A leucine on a surface loop, the second of two in a row, gives a binder a distinctive nonpolar foothold on the AhpC/TSA family protein from Mesonia. The site around it includes a phenylalanine and several lysines. We begin with a minibinder of 77 residues and try swaps in steps, each made on the best design so far, which we call the baseline. Every structure here, and every effect on binding, comes from a computational model's assessment of the interface and not from measurement.

Target sequence: MRYLFIISFFLTACYSITAQNEVFKTNIQLIELEELKEEIFESEKEYKIAFIFNQFCPASRDIFPDLDKLYKNSIQKNFELFIISETKEKNKEDLKDHLFYYGYEEPFYILKDKPLLGFLKKTIQSICEGCDFKEMGYSSFIIFNKNNEVVVQTNYNHTEEELVSILEKYMQ

Starting binder sequence: MENLEYLETYTNKDDDRVDIYRDPDTGDLYADAEAPDGESATFKPEGDDFVVMPDGKPEYFDADDDELLARFNEYAQ

Folding the sequences together gives this model.
Amino acid sequence: MRYLFIISFFLTACYSITAQNEVFKTNIQLIELEELKEEIFESEKEYKIAFIFNQFCPASRDIFPDLDKLYKNSIQKNFELFIISETKEKNKEDLKDHLFYYGYEEPFYILKDKPLLGFLKKTIQSICEGCDFKEMGYSSFIIFNKNNEVVVQTNYNHTEEELVSILEKYMQ
Amino acid sequence: MENLEYLETYTNKDDDRVDIYRDPDTGDLYADAEAPDGESATFKPEGDDFVVMPDGKPEYFDADDDELLARFNEYAQ
Repeated sequence: MRYLFIISFFLTACYSITAQNEVFKTNIQLIELEELKEEIFESEKEYKIAFIFNQFCPASRDIFPDLDKLYKNSIQKNFELFIISETKEKNKEDLKDHLFYYGYEEPFYILKDKPLLGFLKKTIQSICEGCDFKEMGYSSFIIFNKNNEVVVQTNYNHTEEELVSILEKYMQ
Repeated sequence: MENLEYLETYTNKDDDRVDIYRDPDTGDLYADAEAPDGESATFKPEGDDFVVMPDGKPEYFDADDDELLARFNEYAQ
């Protein structure tokens, strides 16, 4: 039922997106975790925001529209987003539809060689050695400053409102 | 599931131990996987994919493991 609402809403929004933007291109990239860490740490932005997404997780789906809105409303772009999803390459088309619906054109990562076990743990430990991965889940954010120091790590007990409040501070 | 028929144990590319079982009453297949660090999950096939089964309830994750899928397809006949 929720997918039917999403599909219907997508079709309506697709007309609106076409009217506002003649060409949207999704930018889904295959990456290894070491490469993702390098991309984050090489960014010269004031803040680097890593977000762990899963399109089958309600918490991830619920926060993504808020994240997208904050991105689009940001004037200074004092941050860079690094979104990594636990998504098979063969399910990439469903992910593209989701990104197209929101008009999200920034890089969106999936792993080249996804492990059977421990995607969350392995991803978090790779990009953030000191983070408390046991308290983190899908829809978790890790925010690094320019010196690659962690200034925020969220946990699965944060409400959507709390996550948005945190993001507003760093997405200027 | 309790009372499952044991089918196979193998070690995958990540050094996880994977035990495959069949429910003799339904024919349903399951795989219990355990990583070297003790992280574990149970998987059930769903079409040409599979899902994680926390507490016996499926969670819809994109599982991507060709070795496990091939074995599920083999045992499904």

In the starting complex, the binder's Asp16, Ala33 and Phe43 lie against target Leu117, while its Phe43, Phe50 and Asp65 meet target Leu116. The binder's first helix sets Tyr60 against target Phe56, and Asp62 among target Phe56, Thr87, Lys88 and Asn91. Salt bridges join binder Lys13 to target Asp113, binder Asp37 to target Lys121, and binder Asp49 to target Lys88 and Lys90.

The first step swaps Asn12 to Gln in the binder's first strand. For this variant, the interface is predicted to bind worse. Asn12 only grazes target Leu116, yet with Gln the model cannot place the binder with confidence. Both side chains end in an amide, so the extra length may be at fault, although so faint a contact explains little. The baseline keeps Asn12.

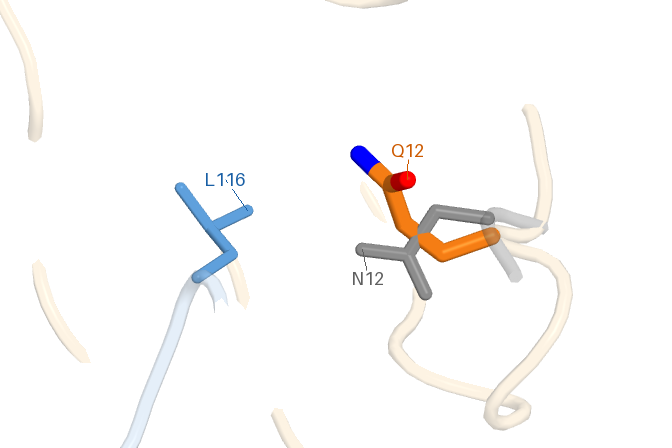
Asn12 to Gln, with the variant overlaid on the earlier pose, showing the old side chain in gray, the new one in orange and target Leu116 in blue. These views use one predicted model apiece and draw its polar contacts as dashes; the description keeps to bonds found in a majority of the models.

The second step swaps Lys57 to Arg in a binder loop. With this swap, the predicted affinity stays about where it was. Neither positive side chain keeps a steady contact with the target. Elsewhere, binder Asp64 gains a salt bridge to target Lys90 as binder Asp49 loses one to target Lys88, and such exchanges may simply cancel. The swap is not carried forward.

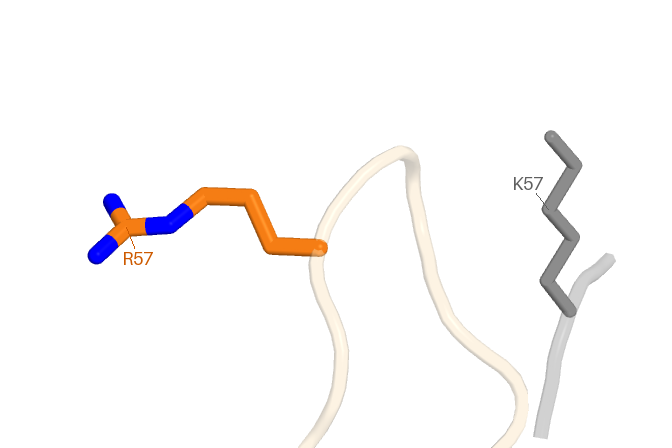
Lys57 to Arg, with the old binder overlaid on the new pose and no target residue near enough to draw.

The third step makes two swaps, Glu39 to Asp in the binder's fourth strand and Asp64 to Tyr in the loop after its first helix. With both in place, modelled binding is stronger than for the baseline. Position 39 only brushes target Leu117, Gly118 and Lys121, before and after. Asp64 rests on target Lys88, whereas Tyr64 reaches both Lys88 and Lys90. An aromatic ring can lie along the hydrocarbon stem of a lysine, which may be the source of the gain. Binder Asp62 also acquires a salt bridge to target Lys88, though binder Ala63 loses its backbone hydrogen bond there. Neither swap is tested alone, so the credit belongs to the pair, and both enter the baseline.

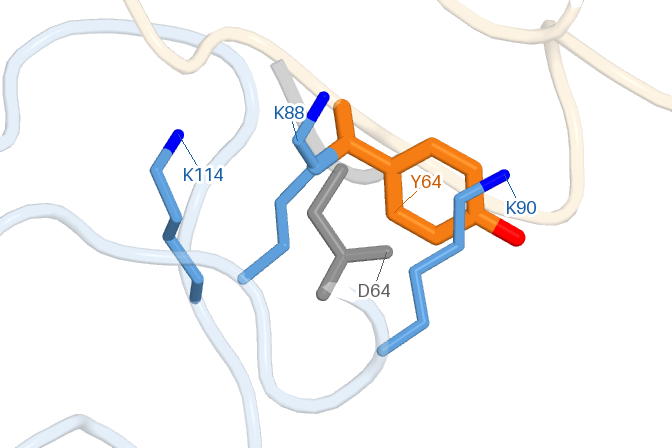
Asp64 to Tyr, beside target Lys88, Lys90 and Lys114.

The fourth step swaps Leu68 to Ile in the binder's second helix. One would expect this variant to bind about as tightly as the baseline. Ile68 settles against target Leu116, which Leu68 scarcely reaches, and binder Asp14 gains a hydrogen bond to the backbone of that same leucine. Added contacts evidently need not add up to a better interface. Leu68 stays.

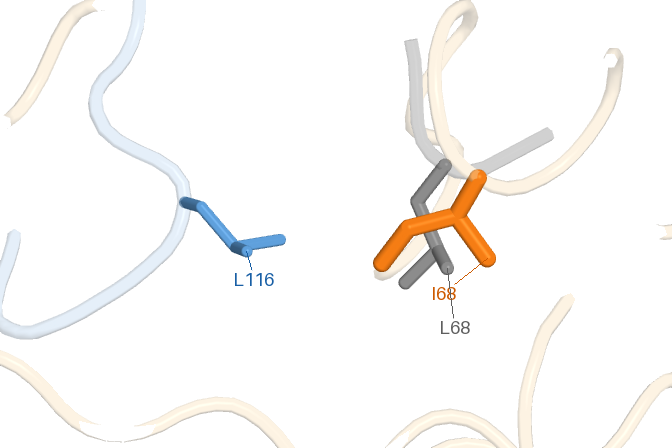
Leu68 to Ile, beside target Leu116.

The fifth step swaps Glu46 to Asp in a binder loop. Relative to the baseline, predicted binding deteriorates. Neither residue holds a lasting contact with the target, but the binder shifts. Its Lys13 gives up the salt bridge to target Asp113 and a hydrogen bond to the backbone of target Lys114, and along with binder Asp14 it comes to rest on target Leu116. The cost of the shorter acid thus appears indirect, and Glu46 is retained.

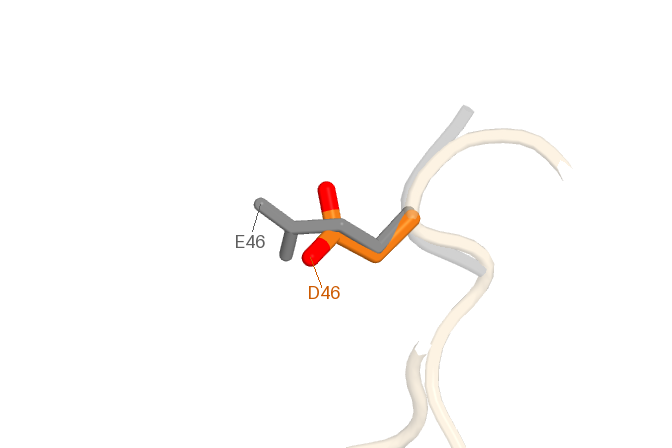
Glu46 to Asp, with the old binder overlaid on the new pose and no target residue in range.

The sixth step swaps Ala33 to Trp in the binder's third strand. For this variant, the computed interface binds far worse. The methyl group of Ala33 sits directly against target Leu117, and with Trp no reliable arrangement of the complex emerges. The likely reason is crowding, since a small residue leaves room for the leucine that an indole ring would take away. Ala33 remains.

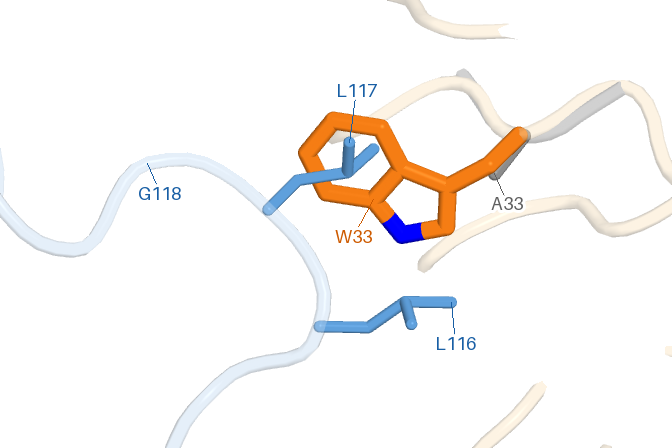
Ala33 to Trp, overlaid on the earlier pose, with target Leu116, Leu117 and Gly118.

The seventh step combines Lys13 to His, in a binder loop, with Glu34 to Ala, in the third strand. With these swaps, the predicted affinity falls sharply. Lys13 pairs with target Asp113 and donates a hydrogen bond to the backbone of target Lys114, while Glu34 merely skims target Leu117. The variant cannot be positioned reliably. Histidine is shorter than lysine and mostly uncharged, making it a plausible cause, but the two effects cannot be separated. Both swaps are dropped.

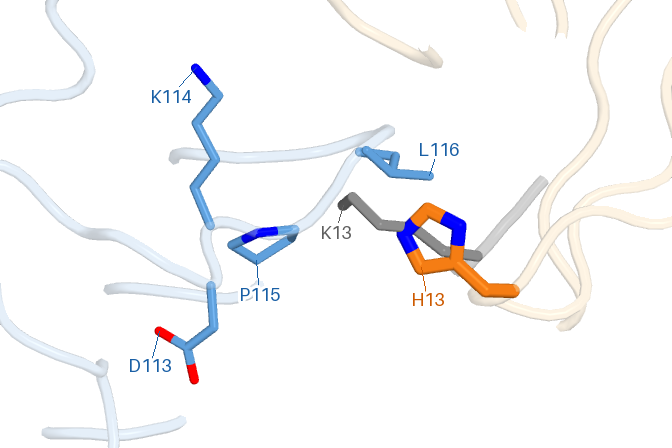
Lys13 to His, with target Asp113, Lys114, Pro115 and Leu116.

The eighth step swaps Asp62 to Glu in the binder's first helix. With Glu in place, binding is predicted to be far weaker than for the baseline. Asp62 nestles against the target's Phe56, Thr87 and Lys88, forms a salt bridge with that lysine, and hydrogen bonds to its backbone and to target Asn91. With Glu, the binding geometry becomes uncertain. The charge is unchanged, which suggests that this niche cannot accommodate an extra methylene group. The baseline is unaltered.

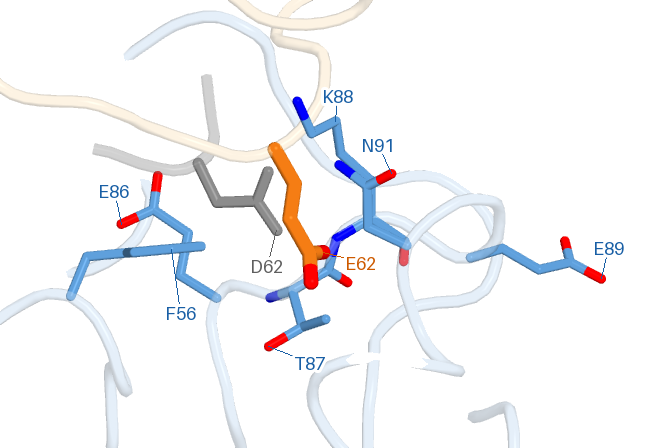
Asp62 to Glu, overlaid on the earlier pose, among target Phe56, Glu86, Thr87, Lys88, Glu89 and Asn91.

The ninth step swaps binder Glu34 to Met. One would expect this variant to bind more weakly than the baseline. Met, like Glu, makes only glancing contact with target Leu117, so its nonpolar side chain buys no new packing. The contacts do not explain the loss, but it cautions against blaming His13 alone in the seventh step. Glu34 is kept.

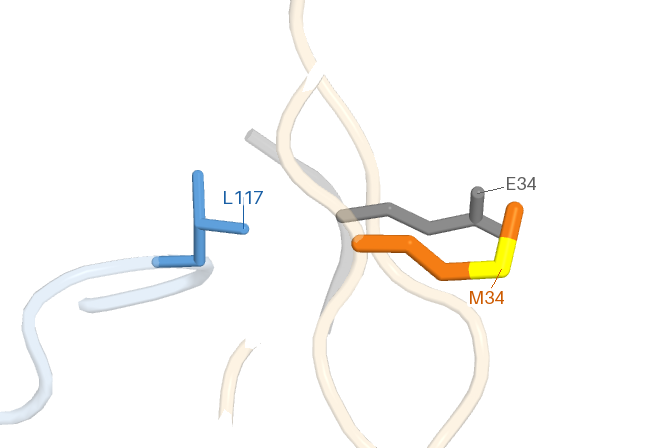
Glu34 to Met, beside target Leu117.

The tenth step swaps Leu69 to Glu in the binder's second helix. Relative to the baseline, modelled binding deteriorates severely. Leu69 lies just within reach of target Lys90, but the acid yields no dependable complex in which to pair with it. The leucine may help hold its helix against the rest of the binder, a job for which a charged residue is poorly suited. Leu69 stays.

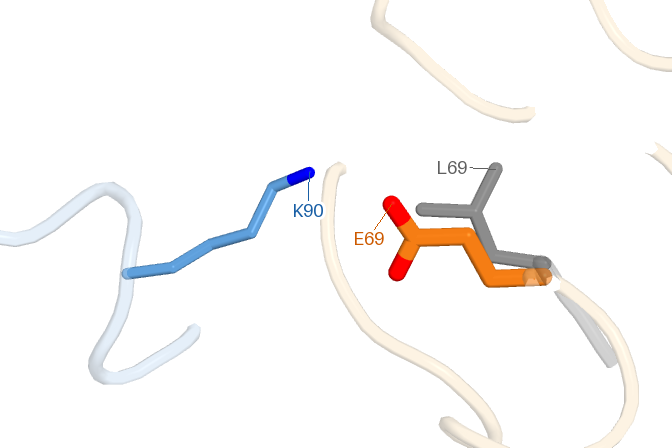
Leu69 to Glu, overlaid on the earlier pose, with target Lys90.

The eleventh step swaps binder Asp62 to Gly. For this variant, the interface is predicted to bind worse. Gly keeps the backbone hydrogen bond to target Lys114 but loses everything the side chain supplies, including the bonds to target Lys88 and Asn91. The penalty is smaller than with Glu, as though leaving this niche empty costs less than overfilling it. Asp62 is retained.

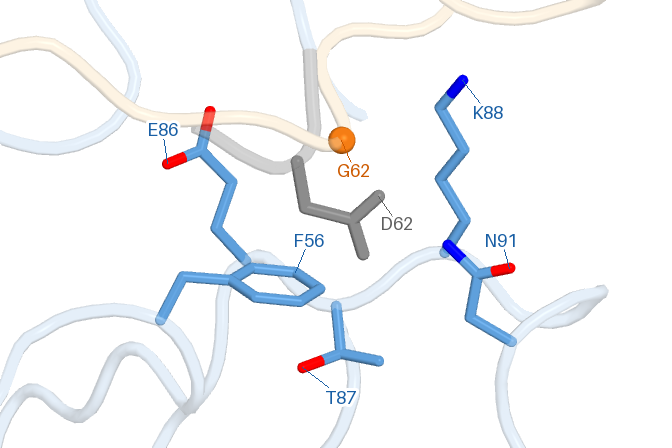
Asp62 to Gly, among target Phe56, Glu86, Thr87, Lys88 and Asn91.

The twelfth step swaps Asp14 to Ile in a binder loop. With this swap, the computed affinity drops steeply. Asp14 leans on target Pro115, whereas the Ile variant finds no convincing placement. Aspartate is well suited to tight turns, and a branched, nonpolar residue may distort the loop that also carries binder Lys13. The swap is set aside.

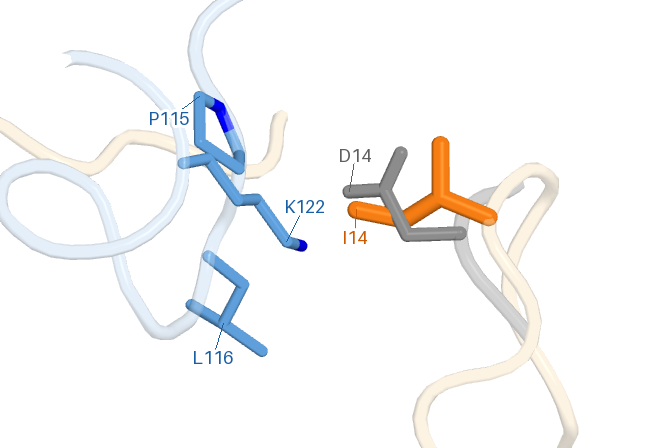
Asp14 to Ile, overlaid on the earlier pose, with target Pro115, Leu116 and Lys122.

The thirteenth step swaps Tyr60 to Leu in the binder's first helix. With Leu in place, predicted binding is much weaker than for the baseline. Tyr60 lies against target Phe56, while Leu60 finds no steady partner. The binder moves, and its Asp62 loses both its packing against target Lys88 and its hydrogen bond to that residue's backbone. The aromatic ring probably helps seat the whole helix, and it remains in the baseline.

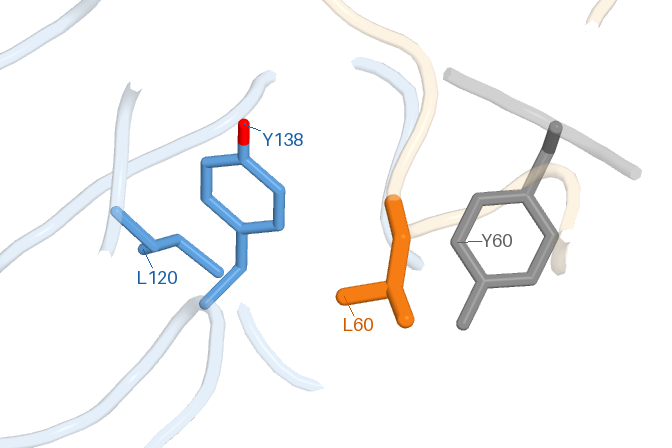
Tyr60 to Leu, with the old binder overlaid on the new pose, near target Leu120 and Tyr138.

The fourteenth step swaps Asp65 to Phe in the loop between the binder's helices. One would expect this variant to bind far more weakly than the baseline. Asp65 touches target Leu116, but Phe, though a natural partner for leucine, loses that contact. The pose changes, parting binder Asp14 from target Pro115 and breaking the hydrogen bonds from binder Lys13 and Asp62 to the backbone of target Lys114 and Lys88, respectively. The ring may be too bulky for this spot. Asp65 is kept.

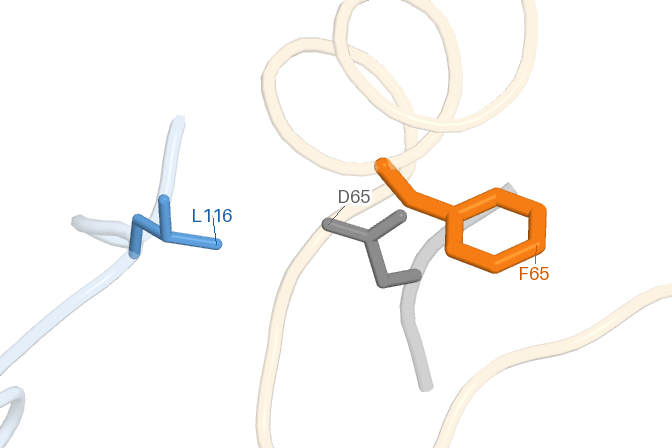
Asp65 to Phe, beside target Leu116.

The fifteenth step swaps binder Asn12 to Val. Relative to the baseline, predicted binding deteriorates greatly. In place of the light touch of Asn12 on target Leu116, there is again no trustworthy pose. Since both a longer amide and a branched hydrocarbon fare poorly, asparagine may matter for shaping the adjoining loop more than for touching the target. Asn12 stays.

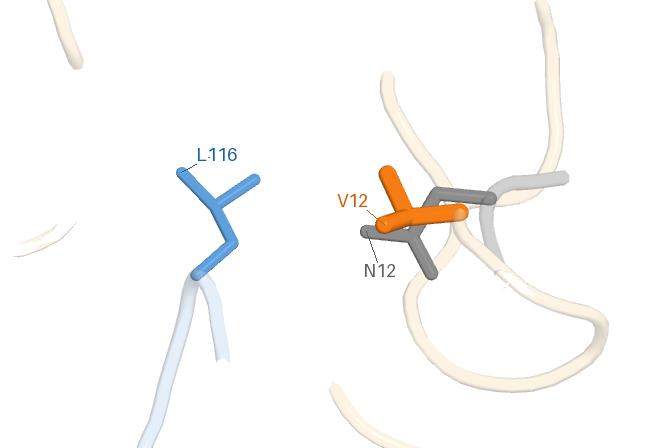
Asn12 to Val, overlaid on the earlier pose, with target Leu116.

The sixteenth step swaps Ala41 to Ser in the binder's fourth strand. For this variant, the modelled interface binds worse. Both residues sit at the fringe of target Leu117. Farther off, binder Asp62 loses its salt bridge to target Lys88, while binder Asp49 gains one to target Lys90. A hydroxyl may be unwelcome beside the leucine, though the local contacts show no difference. Ala41 remains.

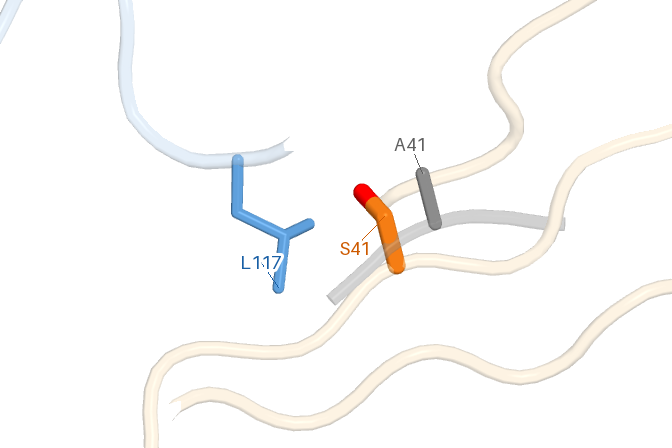
Ala41 to Ser, beside target Leu117.

The seventeenth step swaps Pro45 to Phe, also in the binder's fourth strand. With this swap, the predicted affinity rises. Neither residue engages the target steadily, so the effect seems indirect, perhaps because removing proline lets the strand relax. Binder Ala35 now meets target Leu117, binder Asp49 rests on target Lys90, and the backbone of binder Phe50 hydrogen bonds to target Lys88. The gain comes despite the loss of the salt bridges made by binder Lys13 and Asp62. Phe45 joins the baseline.

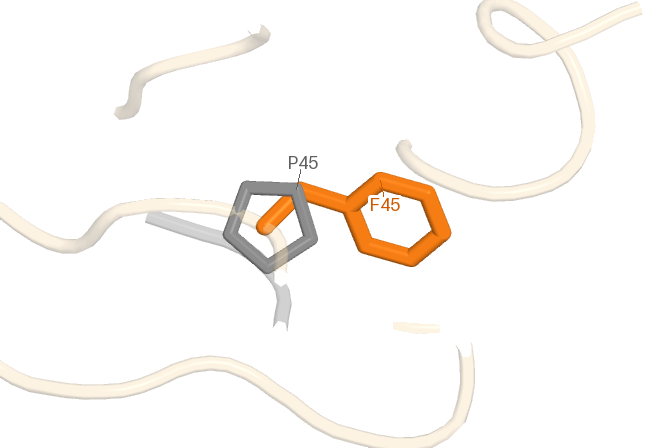
Pro45 to Phe, with the old binder overlaid on the new pose and no target residue close enough to show.

The eighteenth step swaps Asn73 to Glu in the binder's second helix. With Glu in place, computed binding is stronger than for the baseline. Position 73 has no persistent target contact in either form, but new salt bridges link binder Asp16 to target Lys122 and binder Asp48 to target Lys90. Added negative charge may suit this lysine-rich surface even from a distance. Glu73 is carried forward.

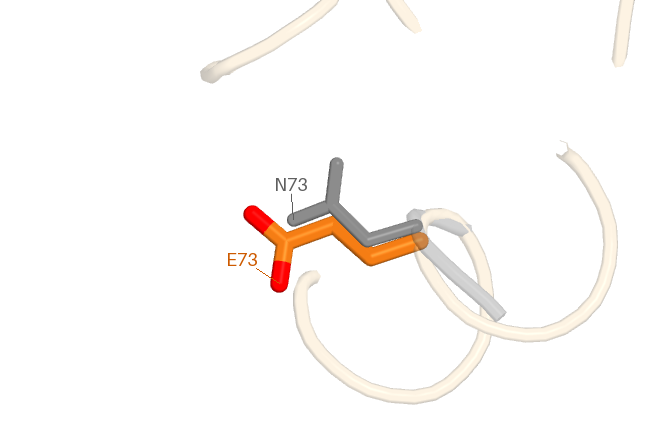
Asn73 to Glu, with no target residue near enough to draw.

The best design therefore carries Glu39 to Asp, Pro45 to Phe, Asp64 to Tyr and Asn73 to Glu. It is predicted to bind far better than the starting design, and its interface is modelled with confidence.

Final binder sequence: MENLEYLETYTNKDDDRVDIYRDPDTGDLYADAEAPDGDSATFKFEGDDFVVMPDGKPEYFDAYDDELLARFEEYAQ

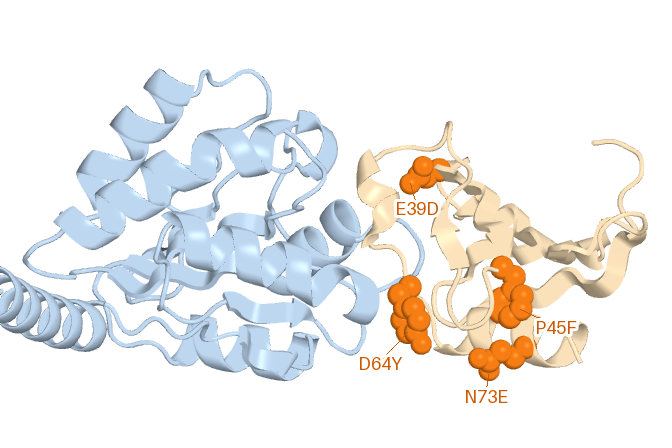
The whole final complex, with the target in pale blue, the binder in pale orange and the side chains that differ from the start as orange spheres.

Against this target, the predictions favor a binder that cradles the two loop leucines, Leu116 and Leu117. On the binder's side, that means aromatic rings at Phe43 and Phe50 and small nonpolar residues at Ala33, Ala35 and nearby Ala41. A second anchor is the first helix, which meets target Phe56. Here the predictions prefer tyrosine at position 60 and aspartate at position 62, where the short acid hydrogen bonds to the target's Gln55 and Asn91 and to the backbone of its Lys88. Around these anchors, binder acids at positions 16, 37, 48 and 49 pair with target lysines, and Tyr64, favored together with Asp39, lies along target Lys88.

The predictions disfavor added bulk at binder positions 33, 62 and 65, changes around the loop formed by Asn12, Lys13 and Asp14, and an acid in place of Leu69. Nor do they reward a nonpolar swap simply because a target leucine is near. Positions with little or no target contact still deserve attention, since Phe45 and Glu73 improve predicted binding from outside the interface, while even the modest swap of Glu46 to Asp weakens it.